The target is a bacterial cation-transporting P-type ATPase, possibly just one domain of it.

Target sequence: MAKIPFDSQYKYMSTLQHIDGDARVLITGAPDVIFAMCREQMSRHGAVPFEAQYWEEEMARFARQGLRMVAAACKPASLDATTLNHEDLQEGLIFLGIAGMMDPPRPEAI

Starting minibinder sequence: RKLRYFKEEFEIDGVRMTIIIAFPDDDDDKLTVTEAEFDEDDGTIDVYNKKTGKILFRLSLSKGLFDKIYKQ

The predicted pose of the binder on its target:
């Protein structure tokens, strides 16, 4: 299964996933990086234009509550795809959502 | 506009973590049938339609990913 591991230079990771007979590249990483790579967002009616300002504000709102945030996006892949390259992921992603983690009760900032 | 999200607790690597997932959705009724399930073996969260069983998307999350992003 093809993967791009997290790299601090790119600040994302990716995996090739097979879901319901389709293949997709899932990209997860720093929200500012992922938002810049998206042109569309997923909806139940298919991909629609990405509402970047809306999601930037929602991400910031959750971050102010003390959550650590990541963003997720995908890109369609051929069912026979076997490789992943950074070059293929730099633009044209479909935004899927944000995820936030509340740390266990040890919010150390020093 | 209403935010579409799930807030769930998961046990990842022996640590209980609260995860909030928010995603675009134009239909309020879809949130009532959408569910998230954690797969401990793969370290993934499956977001799926409860009524049809169809997986909408799959997140690969780990505490290590959050740590790398926020410790860099």

All structures and binding effects described here are predicted by computation, and none is measured in a laboratory.

Are Y5E, in the binder's first strand, and K68M, in its helix, together predicted to be good or bad for binding?

Result: Good. Y5 has no lasting contact with the target, whereas E5 forms a salt bridge with target R61 and lies against F62, despite the like charge of nearby E58. M68 keeps the lysine's contact with target F6 and adds G29 and A30, a nonpolar patch that plausibly suits an uncharged chain. The binder also settles into a different position, so neither replacement can take the credit alone. This mutant becomes the parent, the design on which further replacements are made.

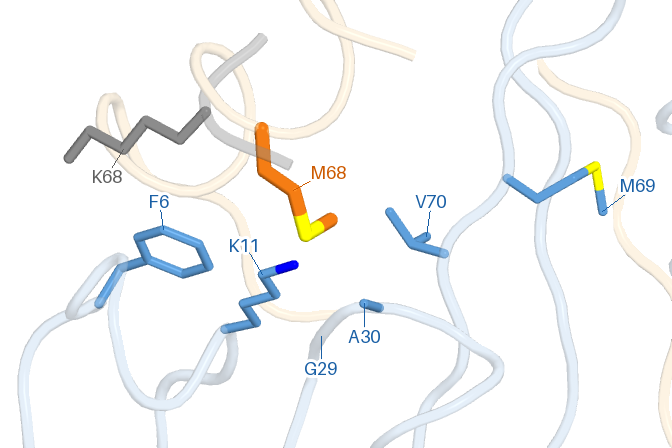
K68M near target F6, G29 and A30, with the old side chain in gray, the new one in orange and target residues in blue. Throughout, dashed lines are the polar contacts of just the one model drawn; a bond that most other predictions lack is treated as absent in the text.

How does D67E, in the binder's helix, alter predicted recognition of the target?

Result: Recognition improves. D67 only grazes target P107, while E67 rests against it. Glutamate has the same charge and one more methylene group, so the gain probably comes from reaching the proline ring. The mutant is the new parent.

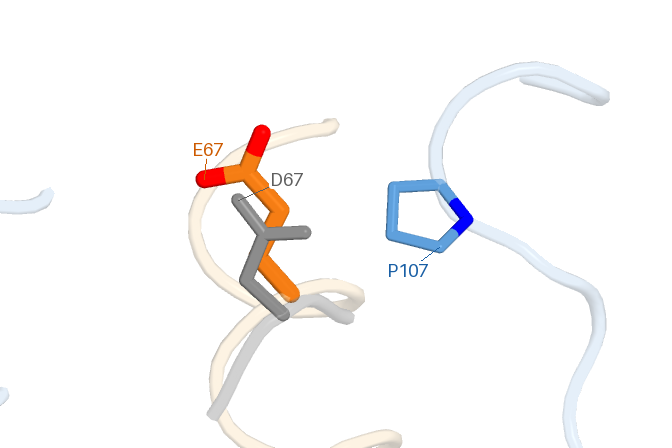
D67E beside target P107.

If I21L, in the second strand, and D26I, in the following loop, went into the binder, would the modelled complex be more or less stable?

Result: Much less stable. L21 makes firmer contact with target A99 than I21 does, and I26 meets target S43 where D26 only brushes R44. However, binder D27 loses its salt bridge with R44, and binder F57 leaves target A72. Making an acidic loop greasier beside an arginine may be costly, but the two replacements cannot be separated. Neither is kept.

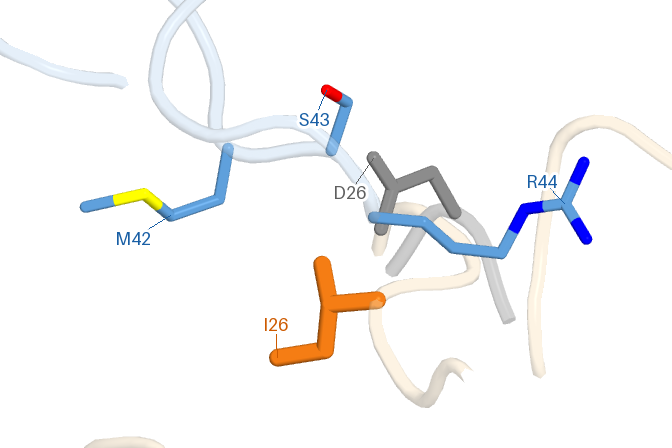
D26I near target M42, S43 and R44, with the old binder laid onto the new pose.

Sort the mutant with R58H, in the fifth strand, and Q72E, at the C-terminus, into one of three predicted bins: stronger binder, weaker binder, or no change.

Result: Weaker binder. R58 hydrogen-bonds to target Q17 and stretches along I19 and L26, but the shorter histidine retains only L26. Q72 lies against target R68 and hydrogen-bonds to the backbone of M69, while E72 just skims K11 and R68. The salt bridge to target R44 also passes from binder D27 to D25. Both replaced positions lose contacts, so either could be responsible. The parent stays.

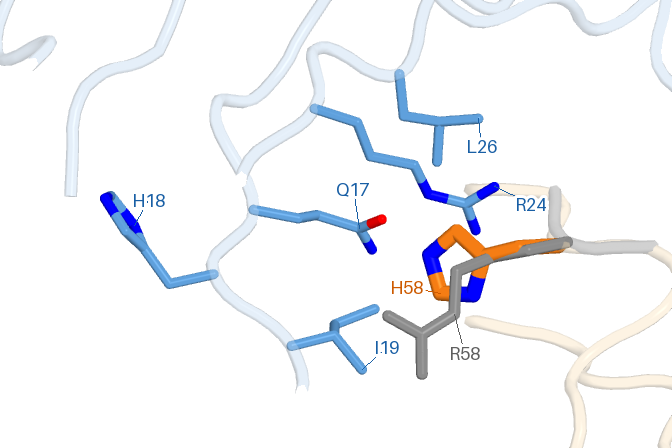
R58H with target Q17, I19 and L26.

Is R1G, at the binder's N-terminus, expected to be good or bad for binding?

Result: Good. The arginine's salt bridge with target E51 disappears, and G1 instead makes a backbone hydrogen bond to target Y54. Elsewhere, binder V15 gains contact with target I110. An exposed salt bridge is often worth little, and removing the side chain may let the terminus approach the target's helix more closely. This mutant takes over as the parent.

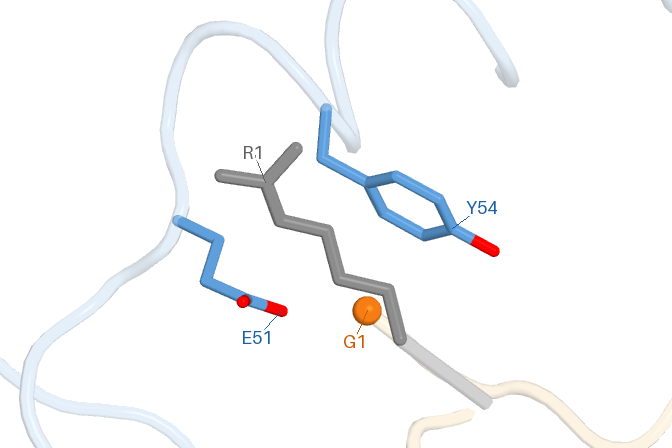
R1G near target E51 and Y54.

What does L3H, in the first strand, do to the binder's predicted recognition of the target?

Result: Recognition worsens greatly. L3 sits against Y54, W55 and E58 on a target helix. H3 touches the same residues and even adds a hydrogen bond to Y54, so the contacts alone do not explain the drop. A polar ring may be a poorer partner than leucine for this largely aromatic surface. The parent keeps L3.

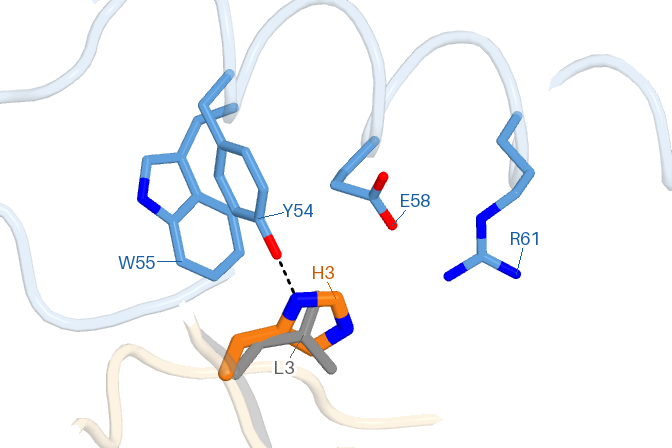
L3H beside target Y54, W55, E58 and R61.

With M17R in the binder's second strand, would the predicted complex be more or less stable?

Result: Much less stable. M17 leans on target P105. R17 gives that up for a salt bridge with target D103, and neighbouring binder V15 loses both P105 and I110. The new charge pair apparently cannot repay the loss of nonpolar contact along this proline-rich stretch. The replacement is dropped.

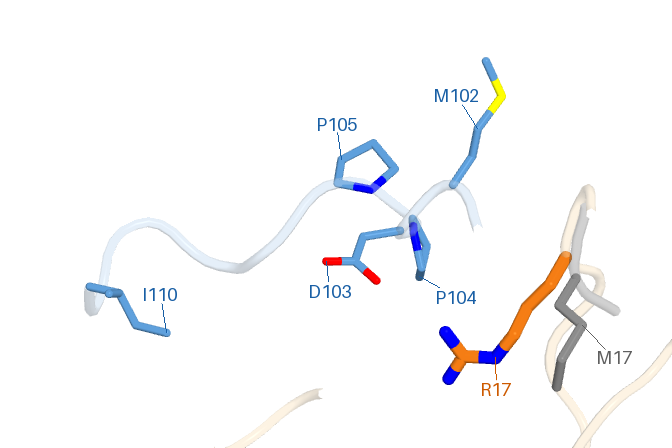
M17R with target D103, P104, P105 and I110.

Which predicted bin fits T44Y, in the binder's fourth strand: stronger binder, weaker binder, or no change?

Result: Much weaker binder. T44 has only slight contact with target Q17, while Y44 presses against it and forms a hydrogen bond. These gains do not account for the outcome. Binder V15 loses target I110 and binder D26 loses R44, so the bulky ring may disturb the wider fit. The parent is unchanged.

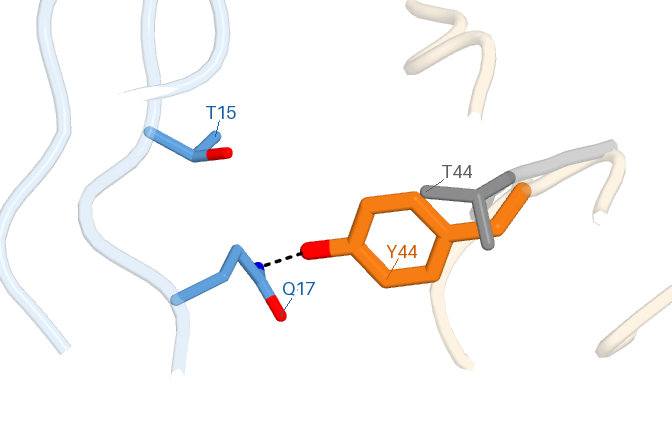
T44Y near target T15 and Q17.

Good or bad for predicted binding: L59I, in the binder's fifth strand?

Result: Bad. L59 nestles against T28 and V70 in the target's sheet, whereas I59 only brushes those residues and A99. The hydrogen bond from binder R58 to target Q17 also goes. Isoleucine is the same size as leucine but branches nearer the backbone, which suggests that shape matters here as well as hydrophobicity. L59 stays.

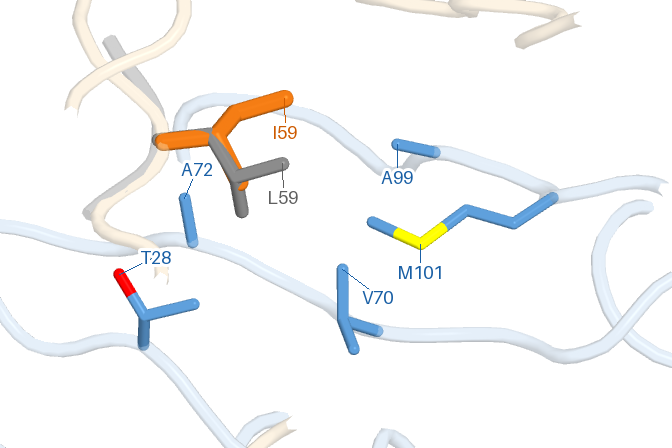
L59I among target T28, V70 and A99.

How do L59V, in the fifth strand, and Y70L, in the helix, together change the binder's modelled recognition of the target?

Result: Recognition worsens greatly. V59 keeps target T28 and picks up A72 but loses V70. Y70 spreads across target P105, R106 and P107, while L70 leaves them and merely grazes R68. Binder V15 and M17 also lose P105. Aromatic rings pair well with prolines, so removing the tyrosine may hurt, though its share cannot be separated from that of L59V. Both replacements are discarded.

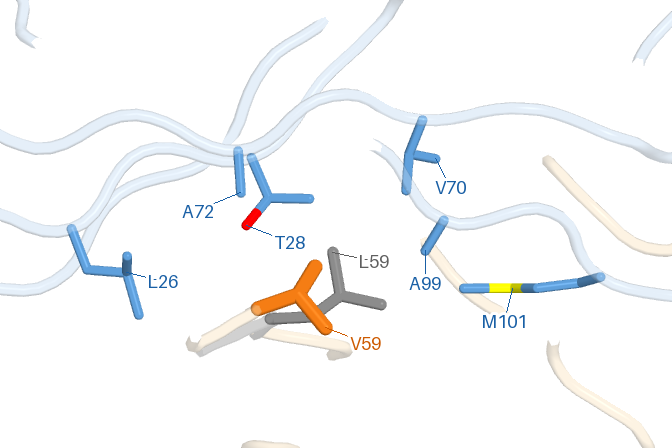
L59V with target T28, V70 and A72.

If K54Y went into the loop before the binder's fifth strand, would the complex be computed as more or less stable?

Result: Less stable. K54 makes only glancing contact with target D20, and Y54 finds no persistent partner. Binder I55 also loses target I19, and binder V15 loses I110. The contacts leave the cause unclear, although an aromatic ring with nothing to cover has little to offer. The parent retains K54.

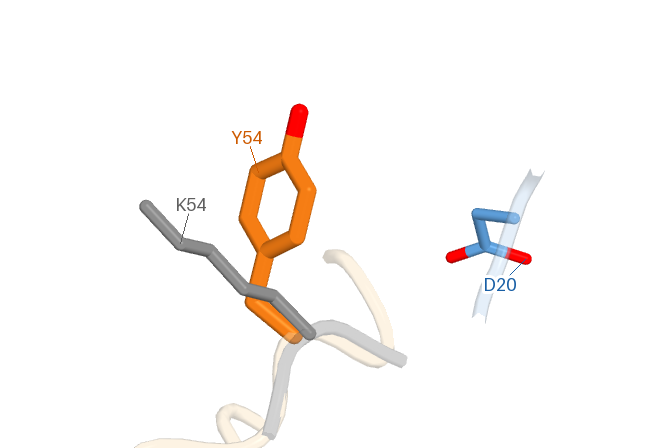
K54Y near target D20.

Sort L3H combined with I69L, in the binder's helix, by its predicted effect: stronger binder, weaker binder, or no change.

Result: Weaker binder. H3 again keeps the leucine's partners and hydrogen-bonds to target Y54, while binder G1 loses its own bond to that residue. L69 preserves the isoleucine's backbone hydrogen bond to target R68 and its contacts with R68, V70, M101 and P104, and adds M69. The drop is smaller than with L3H alone, so I69L may offset some of the harm, but it is not tested by itself. Neither replacement is carried forward.

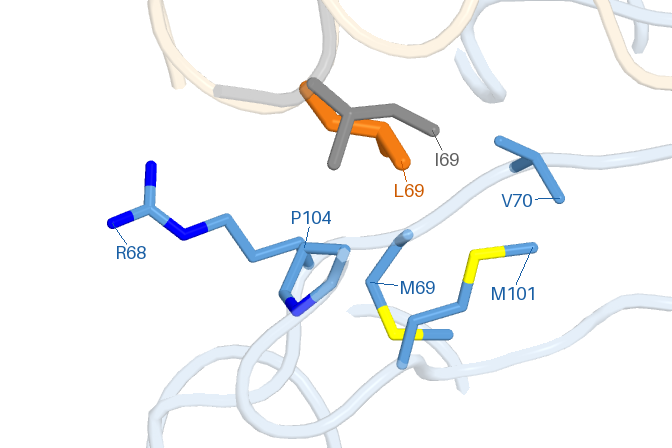
I69L among target R68, M69, V70, M101 and P104.

Is L59Y, in the binder's fifth strand, predicted to be good or bad for binding?

Result: Very bad. Y59 meets target A99 in place of the leucine's T28 and V70, and the binder moves on the target. Binder F66 now contacts V70 and A99, while binder M17 loses P105 and binder I55 loses I19. The ring is probably too large for this site. Together with the isoleucine and valine mutants, this points to a close fit for leucine, which the parent keeps.

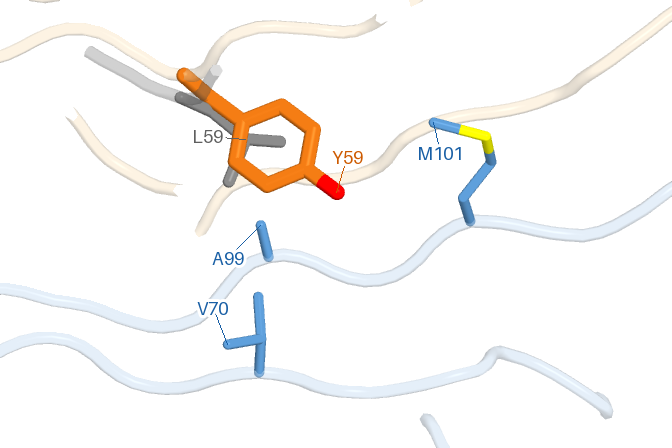
L59Y near target V70, A99 and M101, with the old binder laid onto the new pose.

How does K54D, in the loop before the fifth strand, alter the binder's predicted recognition of the target?

Result: Recognition is essentially unchanged. D54 loses the lysine's faint contact with target D20 and forms no other. Since reversing the charge matters so little, attraction to D20 is unlikely to contribute much. Binder I55 loses target I19 here too, so that loss is a poor explanation for K54Y, where the tyrosine's bulk or hydrophobicity is the likelier problem. The parent stays.

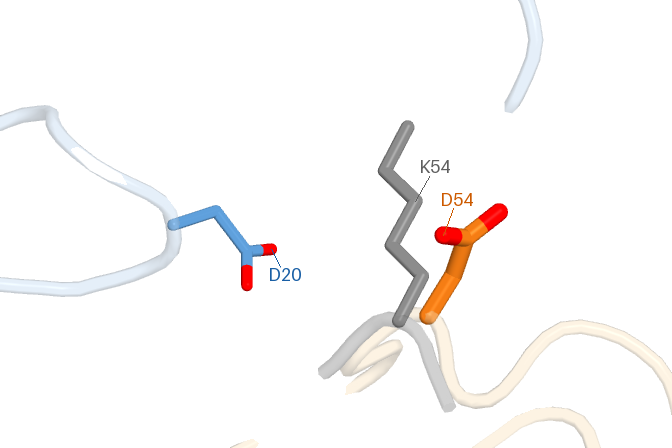
K54D near target D20.

Would L61V, in the loop leading to the binder's helix, make the modelled complex more or less stable?

Result: Much less stable. L61 touches target M13 and M101 only lightly, and V61 has no regular contact. That seems too small a change to explain the drop, but binder L59 also loses target T28, and binder M17 loses P105. L61 may help hold the surrounding binder residues in position. The replacement is not kept.

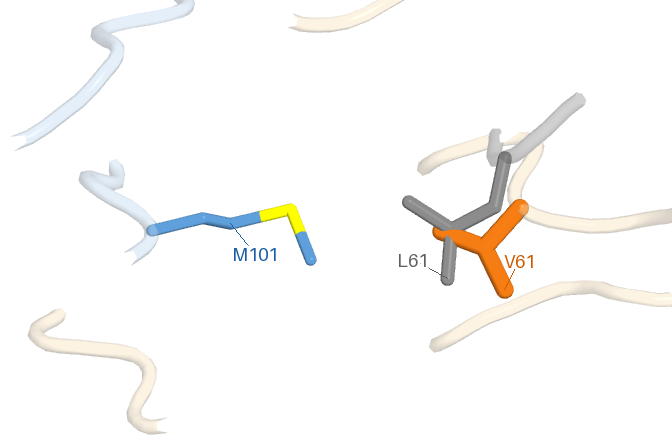
L61V near target M101, with the old binder laid onto the new pose.

Where do the predictions put G1Q, at the binder's N-terminus: stronger binder, weaker binder, or no change?

Result: Much weaker binder. The backbone hydrogen bond from G1 to target Y54 is lost, and Q1 makes no lasting contact to replace it. Binder V15 also loses target I110, though that happens in many mutants. Glycine outperforms both arginine and glutamine here, which suggests that a long side chain hinders the terminus from settling against the target. G1 stays.

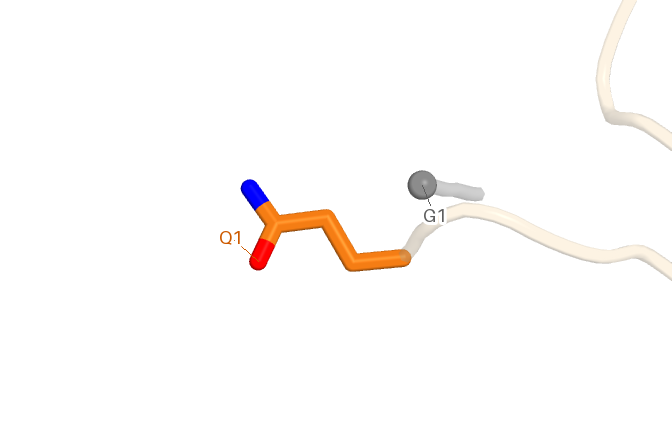
G1Q with the old binder laid onto the new pose and no target residue near enough to draw.

The best design overall carries R1G, Y5E, D67E and K68M. It is predicted to bind far better than the starting design, and its interface is modelled with confidence.

Final sequence: GKLREFKEEFEIDGVRMTIIIAFPDDDDDKLTVTEAEFDEDDGTIDVYNKKTGKILFRLSLSKGLFEMIYKQ

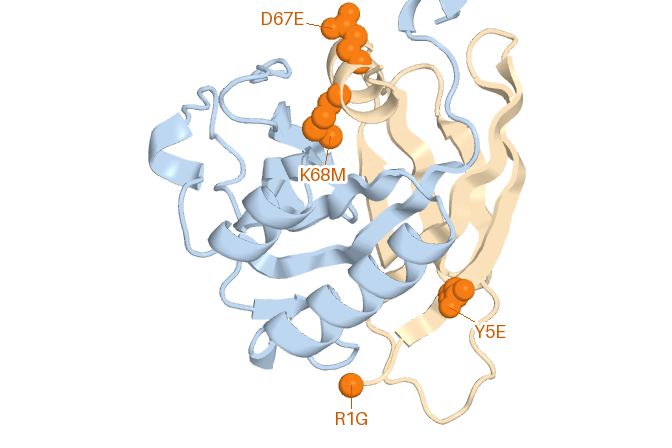
The whole final complex, with the target in pale blue, the binder in pale orange and the side chains that differ from the start as orange spheres.

The predictions favor a binder that extends the target's sheet and covers the nonpolar surfaces beside it. Binder T18, I20 and A22 make backbone hydrogen bonds to target M102, G100 and I98. Along the target's helix, the preferred residues are glycine at binder position 1 and leucine at 3, both by Y54. Glutamate at 5 pairs with target R61, though it enters only alongside M68, which covers target F6 and A30.

On the target's sheet, the models favor leucine at binder position 59 against T28 and V70, supported by leucine at 61. The long, hydrogen-bonding R58 by target Q17 and the acidic D26 and D27 by target R44 also look worth keeping, although the evidence comes from double mutants. The target's P105 to I110 stretch is best served by nonpolar or aromatic binder residues, namely V15, M17, F66 and Y70, with glutamate at 67 long enough to reach P107.

The predictions argue against long side chains at binder position 1, histidine at 3, arginine at 17, tyrosine at 44 or 54, and smaller, bulkier or differently branched residues at 59. Above all, they discourage trading a well-fitted nonpolar contact for an extra hydrogen bond or salt bridge.